The target is a tail protein from a viral metagenome, and the sequence used here may be a single domain of it.

Target sequence: MATALNTSTYDLLNSQIQAILKTYAQTALITIYSDADGNNVVTDSHGPIKDRQAMSVSYTKSYLGADGTPTSPYLEIFFLDGSTFTEIFKTVDNEHEFWYTLSTGTIKTLSF

The binder is a 112-residue nanobody (VHH), numbered sequentially along its chain rather than by an antibody scheme.

Starting nanobody: EVQLVESGGGLVQAGGSLRLSCVASGITISDSGLAWYRQPPGNERDWVATIFRGLTALADSVKGRFTVSRDNAKNTLYLQMNSLEPEDTATYYCWDQFGRIWGQGTLVTVSS

The site spans a helical stretch of the target (Gln18, Leu21), neighbouring strands (Met55, Glu76, Phe78, Gly82) and loop residues (Leu80, Asp81, Ile107). It is largely hydrophobic, with some polar and acidic groups. The starting nanobody meets it with CDR2, CDR3 and part of the framework.

All structures and binding outcomes here are computed predictions, and none comes from an assay. Each step applies mutations to the nanobody and compares the result with the working design, the best one up to that point.

Step 1 combines p.Leu55Met in CDR2 with p.Gln97Trp in CDR3. Binder Leu55 rests against target Leu80 and Ile107, while Gln97 lies on target Met55, Phe78 and Gly82 and hydrogen-bonds to the Ser83 backbone. For this variant, the predicted affinity declines sharply. It cannot be placed reliably on the target, so its contacts are unknown. Tryptophan may be too bulky, or flexible methionine may fit less snugly than leucine. The starting sequence remains the working design.

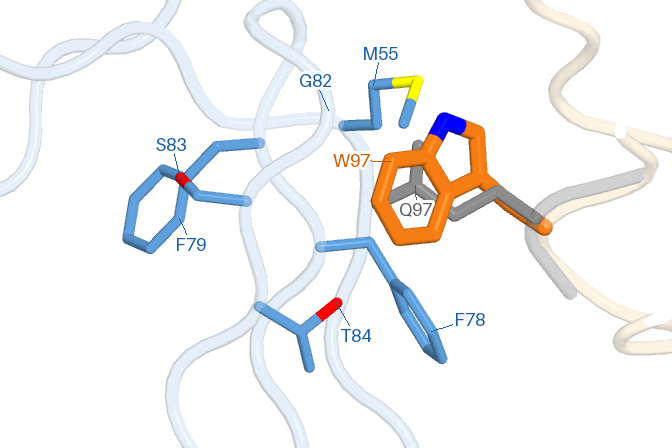
Close-up of p.Gln97Trp overlaid on the earlier pose near target Met55, Phe78 and Gly82, with the old side chain gray, the new one orange and target residues blue. Each close-up shows one of several predicted models, with close polar atoms joined by dashes; the text counts only contacts that most of the models share.

Step 2 makes p.Ala57Ser in CDR2, where the alanine touches target Leu80. In the modelled complex, this is an affinity-reducing change, and it is dropped. No dependable pose emerges. A hydroxyl beside a leucine could be costly to bury, though any such cost may depend on the surrounding binder residues.

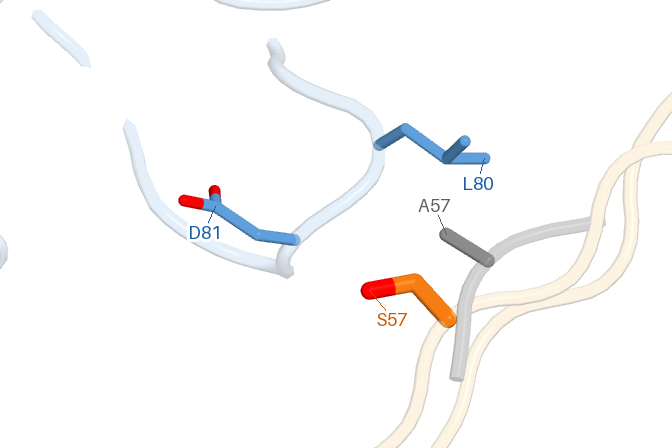
Close-up of p.Ala57Ser with target Leu80 and Asp81.

Step 3 pairs p.Phe52Tyr with p.Arg53Gly, both in CDR2. Phe52 sits against target Leu21 and Met55, and Arg53 hydrogen-bonds to target Gln18. This binder is predicted to bind more weakly than the working design and is set aside. Its placement is uncertain. Glycine cannot supply arginine's side-chain hydrogen bond and may loosen the loop, which could mask whatever the tyrosine does.

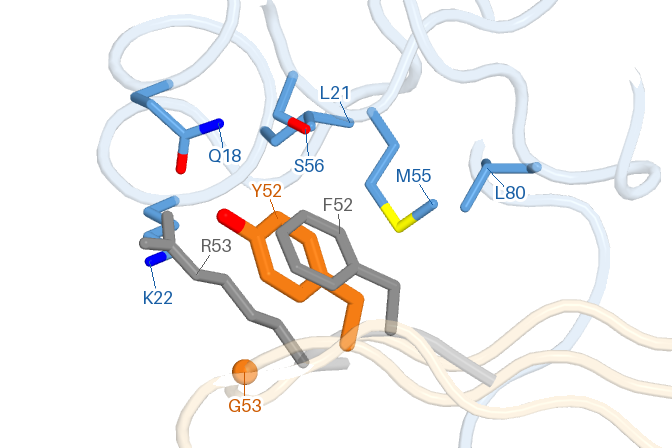
Close-up of p.Phe52Tyr and p.Arg53Gly with target Gln18, Leu21 and Met55.

Step 4 brings together p.Phe52Leu and p.Ala57Arg, replacing the ring that covers target Leu21 and Met55 and the methyl group next to target Leu80. Modelling suggests that the binder loses much of its affinity, so neither mutation is kept. There is no trustworthy pose to inspect. Leucine offers less surface than an aromatic ring, and a long, charged arginine seems ill suited to a spot beside Leu80. Either could be responsible.

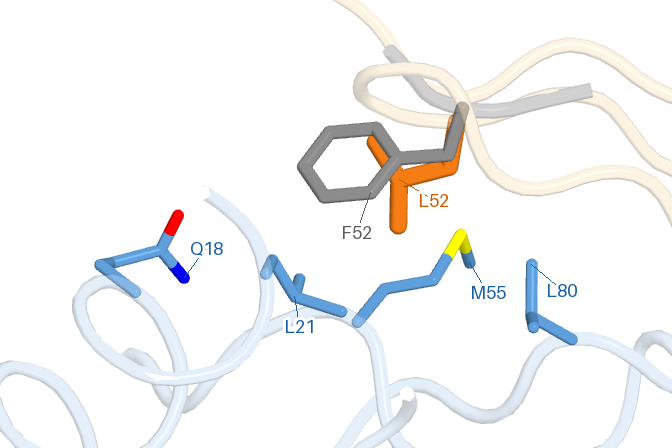
Close-up of p.Phe52Leu overlaid on the earlier pose, with target Gln18, Leu21, Met55 and Leu80.

Step 5 applies p.Phe52Tyr, p.Gln97Phe and p.Phe98Leu. The old Phe52 contacts target Leu21 and Met55, Gln97 spans target Met55, Phe78, Gly82 and Ser83, and Phe98 leans on target Phe78. In this model, the trio appears to leave the binder worse at binding, and it is not carried forward. The binding mode is unresolved. Losing the ring-against-ring contact at position 98 is one possible cause, but this step cannot separate the mutations.

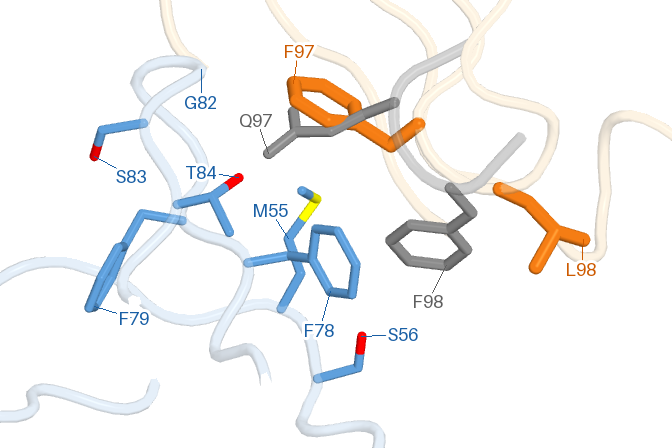
Close-up of p.Gln97Phe and p.Phe98Leu overlaid on the earlier pose, with target Met55, Ser56, Phe78 and Gly82.

Step 6 combines p.Ile29Val and p.Ser30Glu in CDR1 with p.Gln97Phe. Neither CDR1 residue touches the target consistently, whereas Gln97 has its contacts with target Met55, Phe78, Gly82 and the Ser83 backbone. With these applied, predicted binding is roughly maintained, and the working design stays as it is. Val29 and Glu30 likewise form no lasting contact. Phe97 lies on target Met55 and Phe78, without the Gly82 contact or the Ser83 hydrogen bond. Hydrophobic packing may be making up for the lost polar interaction.

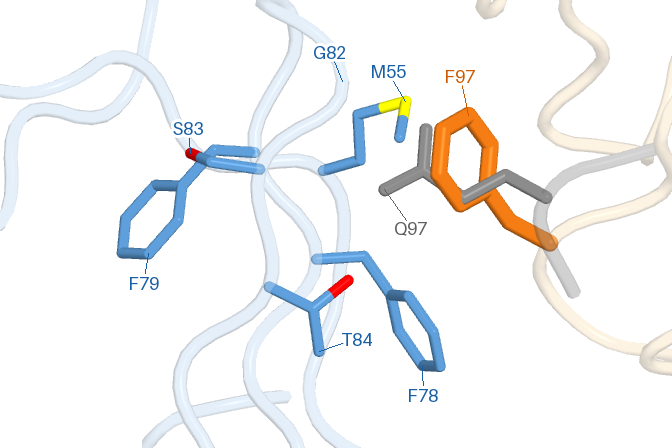
Close-up of p.Gln97Phe with target Met55, Phe78, Gly82 and Ser83.

Step 7 makes p.Phe98Tyr and p.Arg100Asp in CDR3. Phe98 meets target Phe78, and Arg100 forms a salt bridge with target Glu76. For this variant, the computed affinity declines, and both mutations are discarded. The model settles on no clear pose. Aspartate would face Glu76 with a like charge, a plausible source of repulsion, although the added hydroxyl at position 98 may also matter.

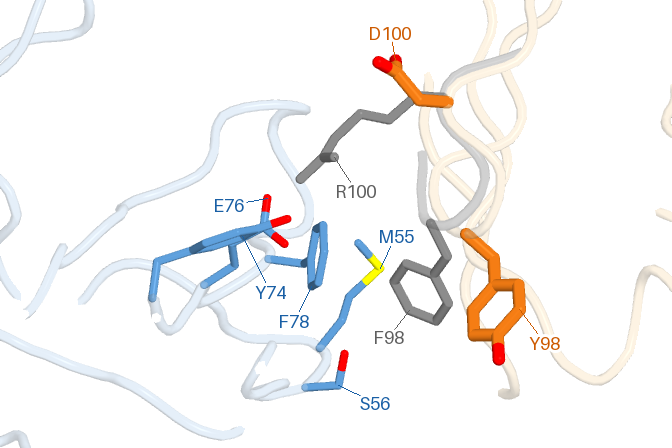
Close-up of p.Phe98Tyr and p.Arg100Asp overlaid on the earlier pose, with target Tyr74, Glu76 and Phe78.

Step 8 pairs p.Arg53Lys with p.Leu55Ile. Arg53 is hydrogen-bonded to target Gln18, and binder Leu55 nestles against target Leu80 and Ile107. Together they make an affinity-reducing change in the prediction, so the working design is unaltered. The new contacts cannot be read with confidence. Both swaps are conservative, but lysine is shorter than arginine and isoleucine branches closer to the backbone than leucine, so exact shape may matter at one or both positions.

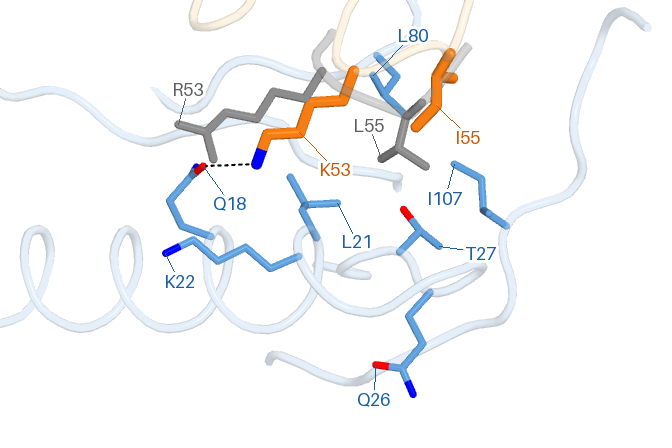
Close-up of p.Arg53Lys and p.Leu55Ile with target Gln18, Leu21, Leu80 and Ile107.

Step 9 combines p.Phe52Tyr, p.Ala57Ser and p.Gln97Phe. Beforehand, Phe52 touches target Leu21 and Met55, Ala57 touches target Leu80, and Gln97 contacts target Met55, Phe78, Gly82 and Ser83. This binder is predicted to bind more strongly than the working design and takes its place, carrying all three mutations.

Tyr52 keeps the Leu21 and Met55 packing and adds a hydrogen bond to target Gln18. Ser57 stays against target Leu80, and Phe97 covers target Met55, Phe78 and Gly82. The likely benefit is a new polar anchor alongside broader hydrophobic contact, though no single mutation can be credited here. Each has already appeared in a variant that brought no gain, serine even on its own, so context evidently matters.

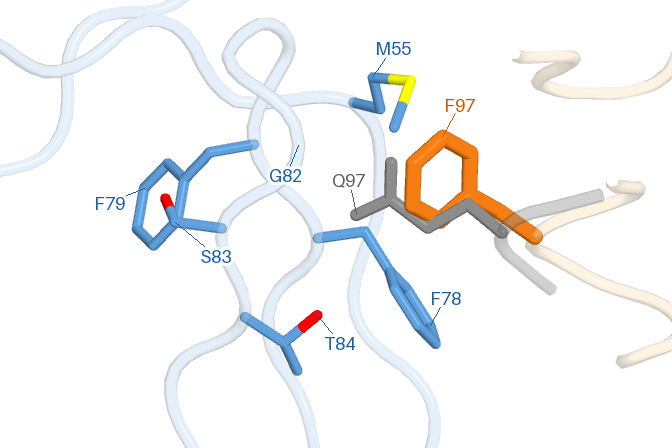
Close-up of p.Gln97Phe with target Met55, Phe78, Gly82 and Ser83.

Step 10 introduces p.Gly54Asp at a CDR2 position that has no consistent contact with the target. Modelling suggests that the binder gains affinity, and Asp54 joins the working design. The aspartate only grazes target Tyr24 and Ala25, which hardly explains the result. Replacing a flexible glycine might steady the loop between its contact residues.

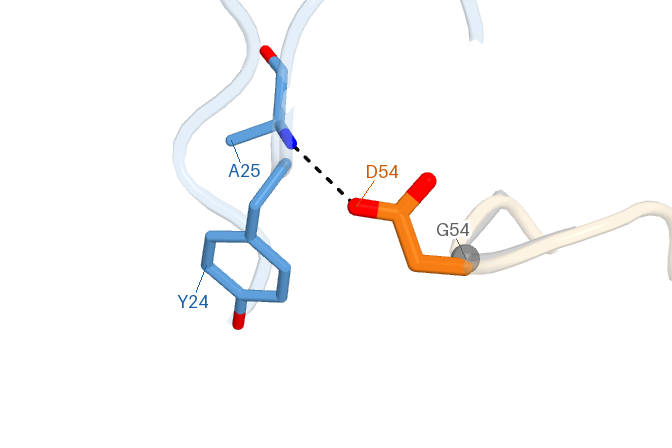
Close-up of p.Gly54Asp with target Tyr24 and Ala25.

Step 11 applies p.Thr50Trp, p.Tyr52Leu and p.Asp54Gly, all in CDR2. Thr50 sits against target Met55 and Leu80 and hydrogen-bonds to the Leu80 backbone. Tyr52 engages target Gln18, Leu21 and Met55, and Asp54 brushes target Tyr24 and Ala25. In this model, the mutations appear to leave the binder far worse at binding, and none is retained.

The nanobody adopts a different pose. Trp50 keeps the threonine's contacts and also reaches target Thr109, but Leu52 only skims target Leu21 and Ile107, with no bond to Gln18, and Gly54 makes no lasting contact. The large tryptophan may displace the loop just as the tyrosine's hold is removed, and the gain from Asp54 is presumably forfeited too.

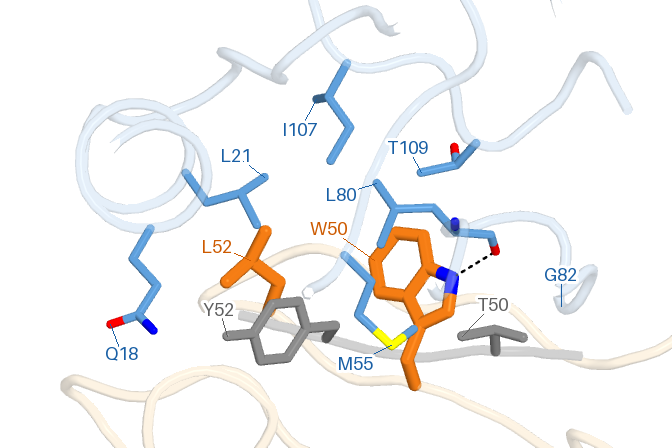
Close-up of p.Thr50Trp and p.Tyr52Leu with target Gln18, Leu21, Met55, Leu80 and Thr109.

Step 12 makes p.Tyr52Phe and p.Ser57Ala, restoring two starting residues. Tyr52 bonds to target Gln18 while lying on Leu21 and Met55, and Ser57 adjoins target Leu80. With both applied, binding is predicted to be greatly reduced, so the working design stands. Phe52 and Ala57 preserve the packing, but the Gln18 hydrogen bond from position 52 disappears and the pose shifts. That bond may help hold the nanobody in register, although the two reversions are not separated here.

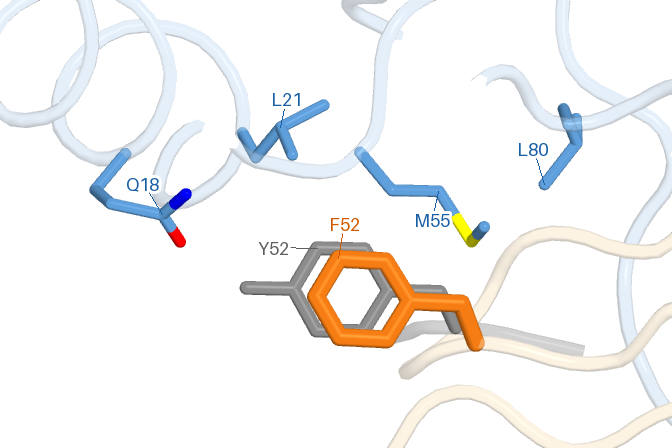
Close-up of p.Tyr52Phe with target Gln18, Leu21, Met55 and Leu80.

Step 13 makes p.Phe98Leu alone. In the working design, Phe98 contacts target Ser56 and Phe78. For this variant, the predicted affinity falls steeply, and phenylalanine stays. No reliable pose is found. Since leucine is also hydrophobic, the position probably needs the size and flat face of a ring against target Phe78. The same mutation may account for the loss in step 5.

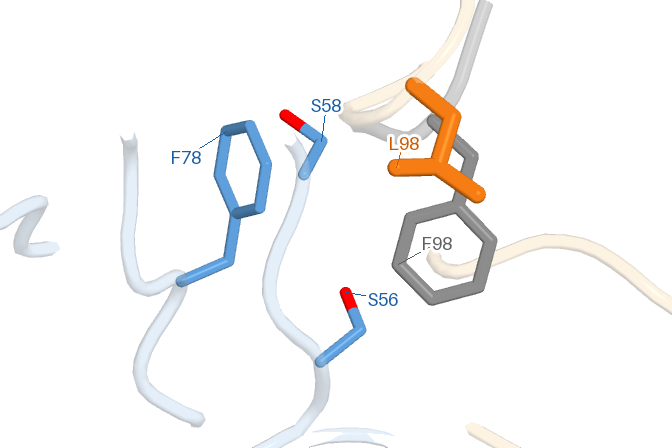
Close-up of p.Phe98Leu with target Ser56, Ser58 and Phe78.

Step 14 makes p.Tyr52Phe alone, removing only the hydroxyl from the residue that engages target Gln18, Leu21 and Met55. In the modelled complex, this is a strongly affinity-reducing change, and tyrosine is kept. Phe52 still lies on Leu21 and Met55 but cannot bond to Gln18, and over in CDR3, Phe98 loses its contact with target Phe78. The hydroxyl therefore seems to help seat the wider interface in this design. Its removal could explain step 12 by itself, which leaves the value of Ser57 unsettled.

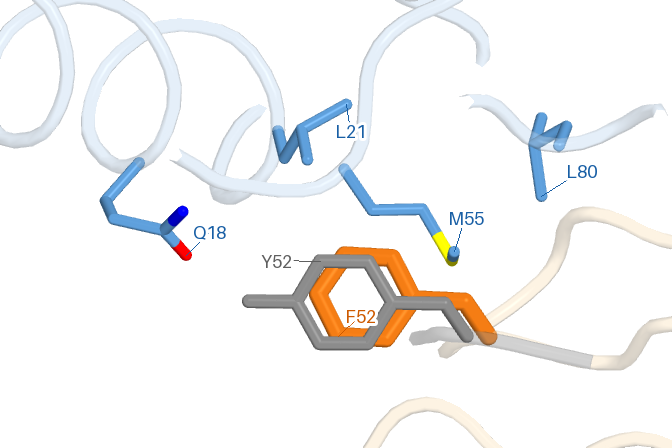
Close-up of p.Tyr52Phe with target Gln18, Leu21, Met55 and Leu80.

Step 15 introduces p.Thr50Ser. The threonine fits against target Met55 and Leu80 and hydrogen-bonds to the Leu80 backbone. This binder is expected to bind far more weakly than the working design and is not taken further. Its position on the target is poorly defined. Serine retains a hydroxyl but lacks threonine's methyl group, which may fill a small hydrophobic space or help hold the local backbone in shape.

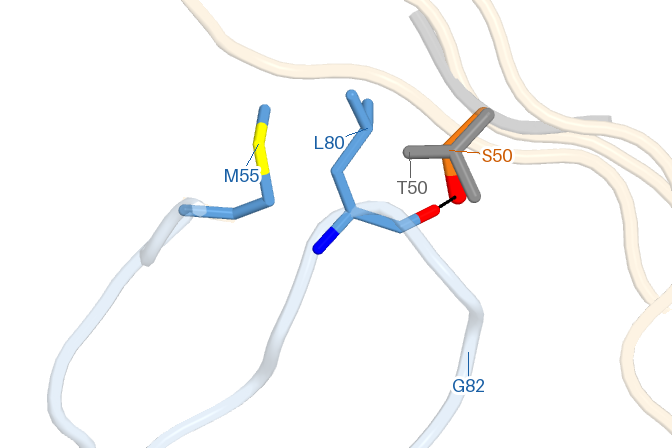
Close-up of p.Thr50Ser with target Met55, Leu80 and Gly82.

Step 16 pairs p.Ser30Glu with p.Arg100Lys. Ser30 has no persistent target contact, while Arg100 in the working design forms a salt bridge with target Glu76 and a hydrogen bond with target Ser58. Modelling suggests that the binder gains affinity, and both mutations are adopted. Lys100 keeps the salt bridge without the Ser58 bond, and Glu30 makes no steady contact. The contacts do not explain the gain. Lysine may fit more easily beside Glu76, or Glu30 may act indirectly, and neither is tested alone.

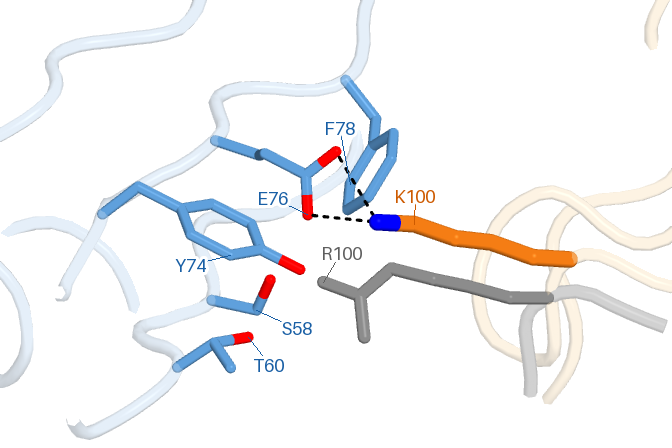
Close-up of p.Arg100Lys with target Ser58, Tyr74, Glu76 and Phe78.

The design from step 16 is the best overall. It carries p.Ser30Glu, p.Phe52Tyr, p.Gly54Asp, p.Ala57Ser, p.Gln97Phe and p.Arg100Lys. It is predicted to bind far better than the starting nanobody, with moderate confidence in the modelled interface.

Final nanobody: EVQLVESGGGLVQAGGSLRLSCVASGITIEDSGLAWYRQPPGNERDWVATIYRDLTSLADSVKGRFTVSRDNAKNTLYLQMNSLEPEDTATYYCWDFFGKIWGQGTLVTVSS

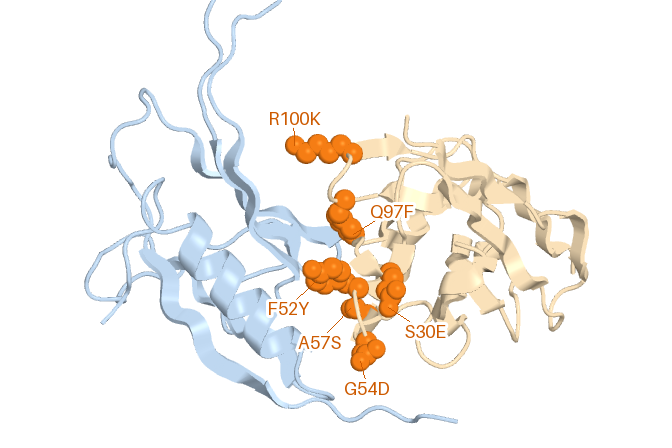
The whole final complex, with the target pale blue, the binder pale orange and side chains that differ from the start shown as orange spheres.

Against this target, the predictions favor close-fitting cover of the hydrophobic patch formed by Leu21, Met55, Phe78 and Leu80, backed by polar anchors. The clearest preferences on the binder are threonine at 50 against target Met55 and Leu80, tyrosine at 52 to combine packing with a hydrogen bond to target Gln18, and phenylalanine at 98 against target Phe78. Aspartate is favored over glycine at 54, for reasons that remain uncertain.

Other preferences rest mainly on combined mutations: arginine at 53 toward target Gln18, leucine at 55 against target Leu80 and Ile107, a small residue at 57, phenylalanine at 97 over target Met55 and Phe78, and a positive charge at 100 facing target Glu76. Framework Tyr37 and Trp47, never varied, contact the target's Asp81 and Gly82 region.

The predictions argue against trimming the side chains at 50, 52 or 98, even conservatively. More tentatively, they disfavor tryptophan at 50 or 97, arginine at 57, and an acidic residue opposite target Glu76.